The target is a YlxR domain-containing protein from Bacillota.

Target sequence: MRNKKIPLRKCIITGERLPKGELLRIAYSKDGALTIDPTGKAPGRGFYIVKSVEACEKAKKKNAIFHQLKMPEQESFYDELIAYVKSLEESTNG

Starting antibody Fv, numbered sequentially along each chain: VH: QVQLQESGPGLVKPSETLSLTCTVSGFSIGGSPWHWVRQAPGKGLEWLGVILGGGEAQYNTPFTSRLTISVDTSKNQFSLKLSSVTAADTAVYYCARGSPFYMDHWGQGTLVTVSS VL: EIVLTQSPDFQSVTPKEKVTITCRASQSVSSLLHWYQQKPDQSPKLLIKHISELESGIPSRFSGSGSGTDFTLTINSLEAEDAATYYCQQSTRLPATFGQGTKLEIK

Folding the sequences together gives this model.
């Protein structure tokens, strides 16, 4: 008999473990760049973050993501992330 | 090497649906966002929308009621349908790959003329 | 919607000169400001992403700068092959928008 499991992932910003569908996946590209992966289908390694504009803005202010990853800061990634998450909030009223 | 090729009718009658397909080679369509951009003759670039490899789409506001972007992973293609066209929709239509935020690979473009 | 206004609309330029093209946004954009080159009868080509990050294969004579609402594309020592129309593009807020274009011609 097969148990149904809801896969959980840790948010790299908040440390909370949440169902994977509640999180946004970020993938590492072949060149070491980070890309937003909303479908979860991008190949390779990834990490997960909450879909919250407030959390992403706080993460930018503290450089929480690149500090955690031990990588040089990429301000443009935070700006892309915030723009994307904002777009999700705006589309919920459509 | 990623290559994009637009295809579809070059002439569409007013009030009908403009339908274009972008065939992607050298890359699986499921890995990147895919854009449509157009350029009226002698004019600048106009972003139409983007579809993520998983099928979510975002559209430029004036087009939300008549534009559909879709993906067919089995054919490695994505497509554009623009309903109720007028002469104002005459343009070169480009498909493009990139992030949701910029387009680093572009097709050749295909001219679509809307005329009776 | 964020409107991008480029200056100048058109410029006749001499090879080896420094050329500056500006892009002004109607409201603040973050780092999500990009530049494209479009030669006659060709598709646009990404030059610079995120204000100042040169795309792979783009000559180092191209550079980008700016912040807030004011951005600049600079061509240091123009070459004849740089005759083209240049567009800025923002993606800080949907819909993504382009500037109206700046056409450069060789004198």
């Amino acid at each position: 008999m097969r148990n149904k499991k809801i896969p959980l992932r840790k948010c790299i910003i908040t440390g909370e473990r949440l169902p994977k569908g509640e999180l946004l996946r970020i993938a590492y590209s072949k060149d070491g760049a980070l890309t937003i992966d909303p479908t979860g289908k991008a190949p390779g390694r990834g990490f997960y973050i909450v879909k919250s504009v407030e959390a992403c803005e706080k993460a930018k202010k503290k450089n929480a993501i690149f500090h955690q990853l031990k990588m040089p800061e990429q301000e443009s990634f935070y700006d892309e992330l915030i723009a994307y998450v904002k777009s999700l909030e705006e589309s919920t009223n459509g | 090497q990623v290559q994009l090729q637009e295809s579809g009718p070059g002439l569409v009658k007013p009030s009908e649906t403009l339908s274009l397909t972008c065939t992607v080679s050298g890359f699986s369509i499921g890995g990147s966002p895919w854009h449509w951009v157009r350029q009226a003759p002698g004019k600048g670039l106009e972003w139409l929308g983007v579809i993520l490899g998983g099928g979510e789409a975002q559209y430029n506001t004036p087009f939300t009621s008549r534009l559909t972007i879709s993906v067919d992973t089995s054919k490695n293609q994505f497509s554009l349908k623009l309903s109720s066209v007028t002469a104002a929709d005459t343009a070169v239509y480009y498909c493009a790959r990139g992030s949701p935020f910029y387009m680093d690979h572009w097709g050749q473009g295909t001219l679509v003329t809307v005329s009776s | 919607e964020i409107v991008l206004t480029q200056s100048p609309d058109f410029q006749s330029v001499t090879p080896k000169e420094k050329v500056t093209i500006t892009c002004r946004a109607s409201q603040s954009v973050s780092s999500l400001l990009h530049w494209y080159q479009q030669k006659p009868d060709q598709s646009p080509k990404l030059l610079i992403k995120h204000i100042s990050e040169l795309e792979s294969g783009i000559p180092s004579r191209f550079s980008g700068s700016g912040s807030g609402t004011d951005f600049t594309l600079t061509i240091n020592s123009l070459e004849a092959e740089d005759a083209a129309t240049y567009y800025c593009q923002q993606s800080t807020r949907l819909p993504a928008t382009f500037g109206q274009g700046t056409k450069l011609e060789i004198k």

All structures and outcomes here come from computation, and none was measured in an experiment.

## Trial 1

Heavy Tyr102 grazes target Glu80, and light Leu32 rests against target Asp79 and Glu80. What happens with leucine in place of Tyr102 and phenylalanine in place of Leu32?

Result: The variant scores far below the starting design, which remains the incumbent. The model cannot place it reliably, so there are no contacts to explain the drop.

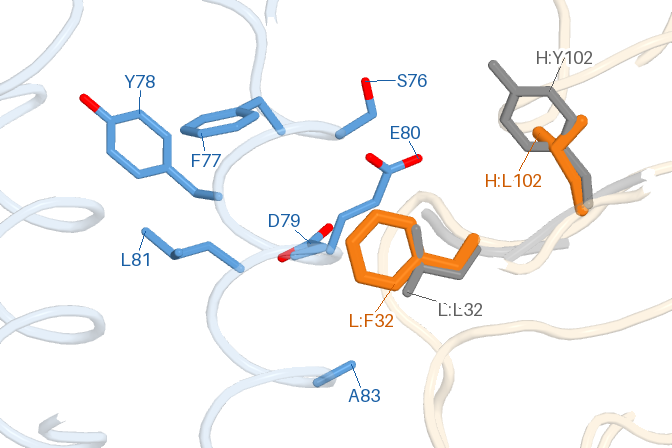
Light Phe32 and heavy Leu102 overlaid on the starting pose near target Asp79 and Glu80, with old side chains gray, new ones orange and target residues blue. Here and below, any dashes link polar atoms that lie close in one sampled model; the text counts only contacts that most of the models share.

## Trial 2

Heavy Pro33 has no lasting target contact, while heavy Leu52 lies against target Pro38. What about phenylalanine in place of Pro33 and histidine in place of Leu52?

Result: This design is more likely to bind, by the model, and becomes the incumbent. His52 keeps the Pro38 contact, Phe33 meets target Ile36, Pro38 and Tyr84, and heavy Phe101 gains target Ala83 and Tyr84. Covering this largely nonpolar patch probably helps, though the two mutations are not separated.

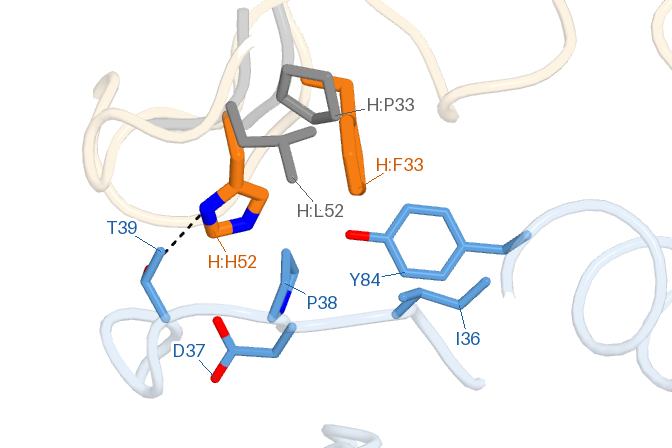
Heavy Phe33 and His52 beside target Ile36, Pro38 and Tyr84.

## Trial 3

Heavy Pro100 only brushes target Ile36 and Tyr84. How does phenylalanine in place of Pro100 fare?

Result: It scores above the incumbent and is carried forward. The ring packs against target Tyr84 and Ser87, although heavy Phe101 loses target Ala83. A large aromatic side chain likely covers helix surface that proline cannot reach.

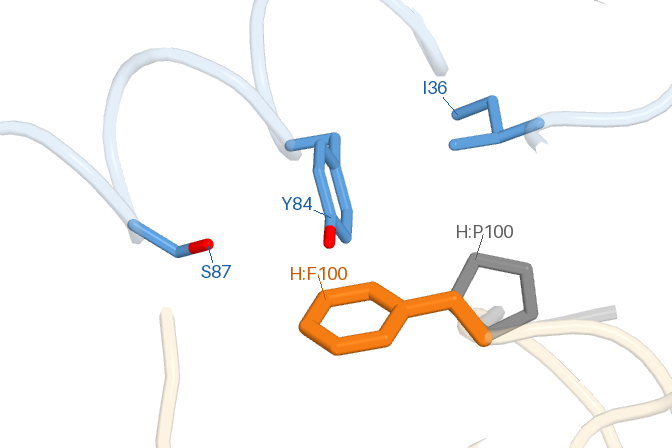
Heavy Phe100 with target Ile36, Tyr84 and Ser87.

## Trial 4

Heavy Gln58 hydrogen-bonds to target Ser87, and light Leu32 touches target Asp79 and Glu80. What follows from tyrosine in place of Gln58 and phenylalanine in place of Leu32?

Result: By the model, binding is far less likely, and the incumbent stays. Tyr58 hydrogen-bonds to target Tyr84 and Phe32 adds target Ala83. However, target Asp79 loses its packing with light Ser30 and a backbone hydrogen bond with light Ser31, and heavy Phe101 leaves target Ile36. The added bulk may displace these neighbours.

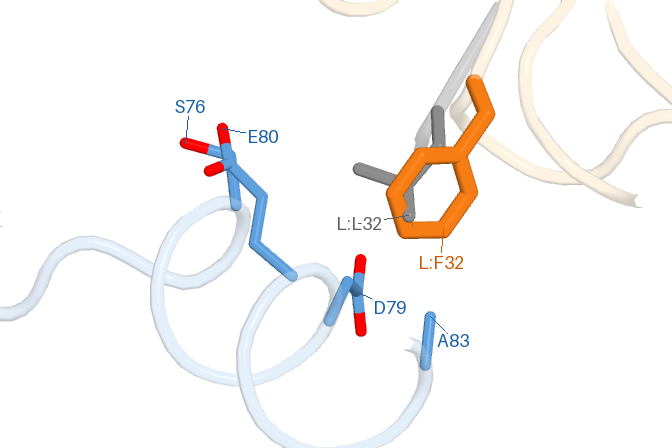
Light Phe32 near target Asp79, Glu80 and Ala83.

## Trial 5

Heavy Gly54 skims target Thr39 and Lys41, while heavy Phe101 sits against target Ile36, Glu80 and Tyr84. What do tryptophan in place of Gly54 and leucine in place of Phe101 do?

Result: The pair scores below the incumbent and is dropped. Trp54 packs against Thr39 and Lys41, but Leu101 holds no steady contact. Losing the ring at 101 plausibly outweighs the gain.

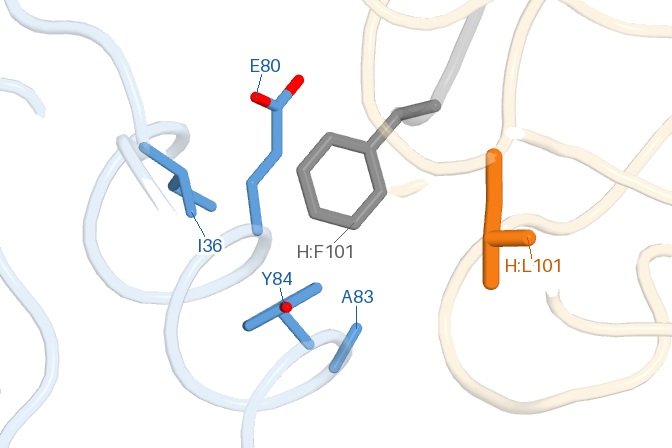
Heavy Leu101 with target Ile36, Glu80 and Tyr84.

## Trial 6

Heavy Ile29 makes no consistent contact with the target. What is the effect of valine in place of Ile29?

Result: The variant scores level with the incumbent, which stays. Valine also lacks a target contact, which probably explains the tie.

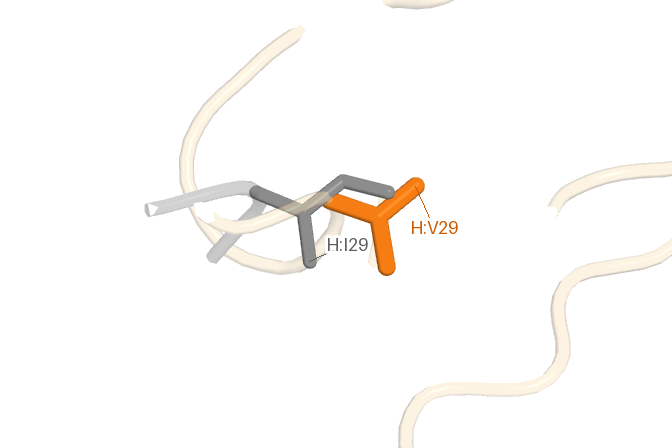
Heavy Val29, with no target residue close enough to draw.

## Trial 7

Heavy Phe100 covers target Tyr84 and Ser87, and light Leu32 meets target Asp79 and Glu80. How about isoleucine in place of Phe100 and histidine in place of Leu32?

Result: This variant scores far below the incumbent and is set aside. No dependable pose emerges. Both mutations change packing residues, so either could be responsible.

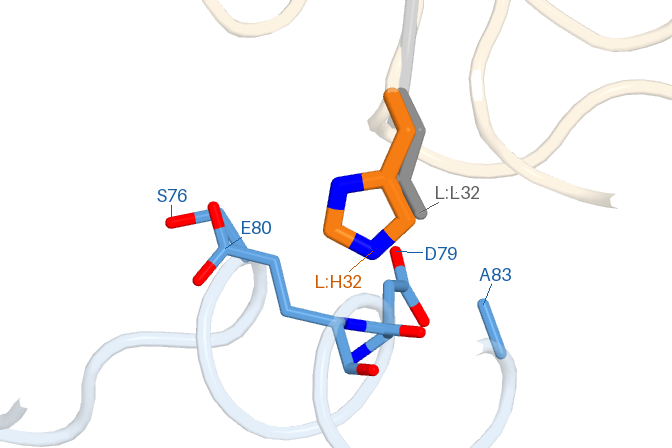
Light His32 overlaid on the incumbent's pose near target Asp79 and Glu80.

## Trial 8

Neither heavy Gly31 nor light Ala96 steadily touches the target. What comes of isoleucine in place of Gly31 and histidine in place of Ala96?

Result: The model rates the design more likely to bind, and both mutations join the incumbent. Ile31 reaches target Ala42, His96 makes no stable contact, and heavy Gln58 loses its hydrogen bond to target Ser87. The nonpolar loop contact may help, but an indirect effect of His96 cannot be excluded.

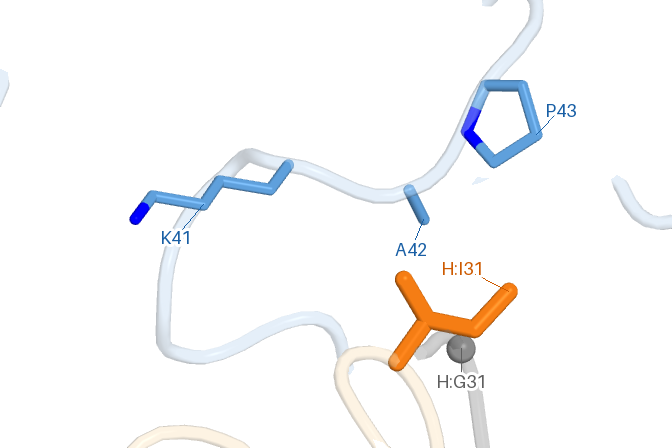
Heavy Ile31 beside target Lys41, Ala42 and Pro43.

## Trial 9

Heavy Ile31 now rests on target Ala42. How does leucine in place of Ile31 compare?

Result: The two score about equally, and isoleucine stays. Leucine touches target Pro43 instead, apparently trading one small nonpolar contact for another.

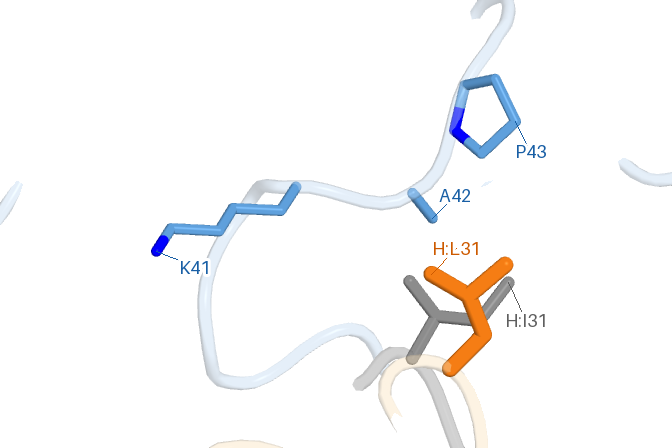
Heavy Leu31 beside target Ala42 and Pro43.

## Trial 10

Light Thr92 grazes target Ala83, and light His96 has no regular target partner. What happens with isoleucine in place of Thr92 and phenylalanine in place of His96?

Result: Binding is about as likely, by the model, so the incumbent stands. Neither residue gains a contact, suggesting that the extra nonpolar surface goes unused. Heavy Ile31 loses target Ala42 at no evident cost.

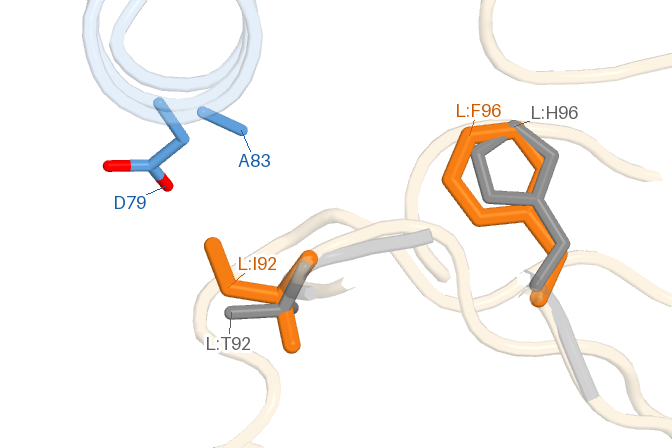
Light Ile92 and Phe96 with target Asp79 and Ala83.

## Trial 11

Heavy Tyr102 and light Thr92 lightly touch target Glu80 and Ala83, respectively. What about lysine in place of Tyr102 and valine in place of Thr92?

Result: The pair scores on a par with the incumbent and is not kept. Lys102 forms a salt bridge with Glu80, while Val92 still only brushes Ala83. The cost of taking charges out of water may offset their attraction.

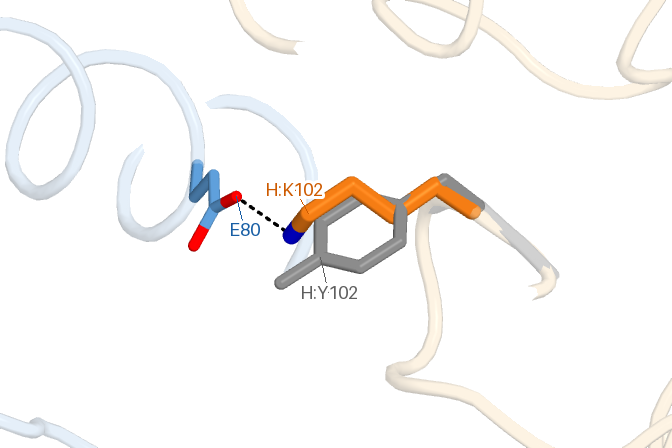
Heavy Lys102 with target Glu80.

## Trial 12

Heavy Glu56 skims target Tyr84, while light Ser31 touches target Ser76 and makes hydrogen bonds to target Asp79. What do leucine in place of Glu56 and arginine in place of Ser31 bring?

Result: The variant is less likely to bind, by the model, and is dropped. Leu56 meets target Pro38 and Thr39, and Arg31 forms a salt bridge with target Glu75. Only the backbone hydrogen bond to Asp79 survives, and heavy Ile31 loses target Ala42. Serine's short hydroxyl side chain may suit this spot better.

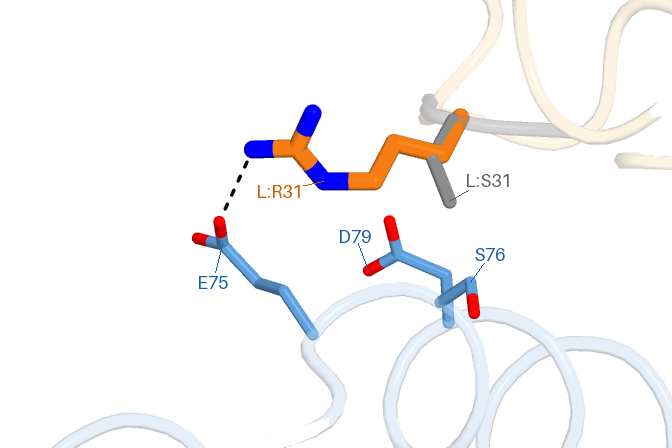
Light Arg31 near target Glu75, Ser76 and Asp79.

## Trial 13

Light Ser30 lies against target Asp79, and light Arg93 forms a salt bridge with target Glu90 near the like charge of target Lys86. How do alanine in place of Ser30 and glutamine in place of Arg93 fare?

Result: They roughly tie with the incumbent, which is retained. Ala30 keeps the Asp79 contact, Gln93 has no steady partner, and heavy Ile31 leaves target Ala42. Removing an attraction and a repulsion together may balance out.

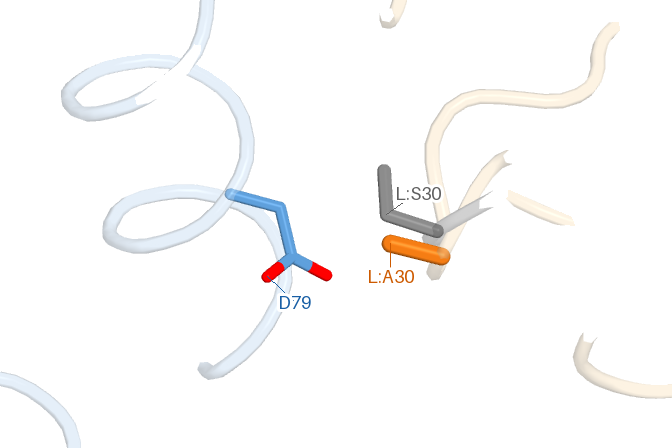
Light Ala30 beside target Asp79.

## Trial 14

Heavy His52 packs against target Pro38 and Thr39. What follows from isoleucine in place of His52?

Result: The design scores much the same, and histidine stays. Isoleucine keeps both contacts, though heavy Ile31 loses target Ala42. Filling this space seems to matter more than histidine's particular chemistry.

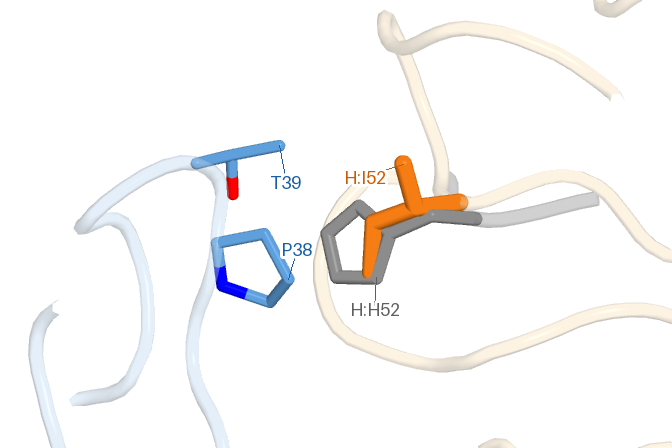
Heavy Ile52 with target Pro38 and Thr39.

## Trial 15

Heavy Phe100 sits on target Tyr84 and Ser87, and light Ser30 on target Asp79. What comes of lysine in place of Phe100 and glutamate in place of Ser30?

Result: Far less likely to bind by the model, this variant is discarded. Lys100 keeps only Tyr84, and Glu30 merely grazes target Lys86. The binder shifts, losing contacts with target Ile36, Thr39 and Ser76. Lost aromatic packing and repulsion between Glu30 and Asp79 could both contribute.

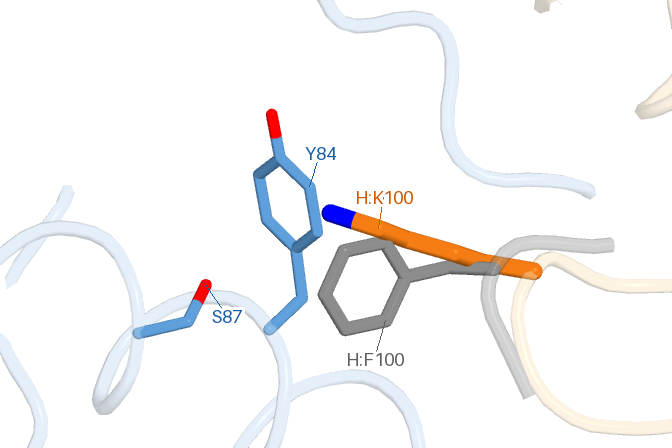
Heavy Lys100 with target Tyr84 and Ser87.

## Trial 16

Heavy Phe33 touches target Pro38 and Tyr84, and heavy Phe101 touches target Ile36, Glu80 and Tyr84. What happens with valine in place of Phe33 and tyrosine in place of Phe101?

Result: The pair scores far below the incumbent, which holds. Val33 loses steady contact. Tyr101 packs only against Glu80 and hydrogen-bonds to its backbone, while heavy Ile31 and His52 lose loop contacts. Uncovering the nonpolar patch probably costs more than new hydrogen bonding repays.

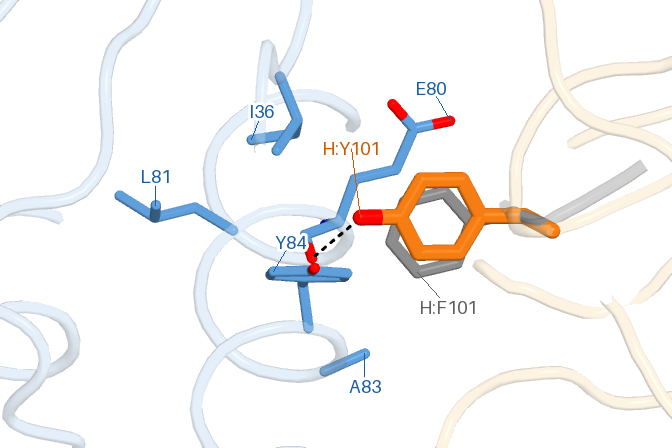
Heavy Tyr101 near target Ile36, Glu80 and Tyr84.

## What does this target want from a binder?

The best design comes from trial 8 and scores far above the start. It carries heavy Ile31, Phe33, His52 and Phe100, plus light His96.

Final sequence: VH: QVQLQESGPGLVKPSETLSLTCTVSGFSIGISFWHWVRQAPGKGLEWLGVIHGGGEAQYNTPFTSRLTISVDTSKNQFSLKLSSVTAADTAVYYCARGSFFYMDHWGQGTLVTVSS VL: EIVLTQSPDFQSVTPKEKVTITCRASQSVSSLLHWYQQKPDQSPKLLIKHISELESGIPSRFSGSGSGTDFTLTINSLEAEDAATYYCQQSTRLPHTFGQGTKLEIK

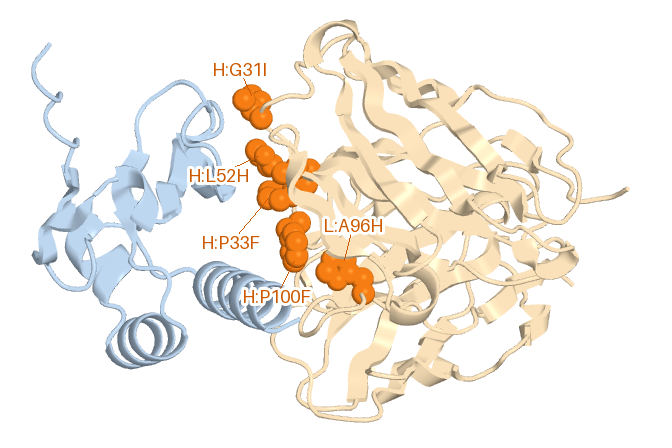
The final complex, with the target pale blue, the binder pale orange and side chains that differ from the start as orange spheres.

The predictions favor phenylalanines at heavy 33, 100 and 101, surrounding target Tyr84 and extending to Ile36, Pro38 and Ser87. Only Phe100 shows its benefit as a single mutation. Along the target's loop, heavy 31 accepts isoleucine or leucine, and heavy 52 histidine or isoleucine.

Against the acidic helix surface at target Asp79 and Glu80, the favored arrangement is a small residue at light 30, hydrogen bonds from light Ser31 and His50, and leucine at light 32. Light Leu94 adds packing at target Ser87.

The predictions argue against replacing the three phenylalanines, putting a ring at light 32, or putting long charged side chains at light 30 or 31, though all these warnings rest on paired mutations. Neither variant that adds a salt bridge scores above its incumbent, so close packing appears more useful here than extra charge pairs.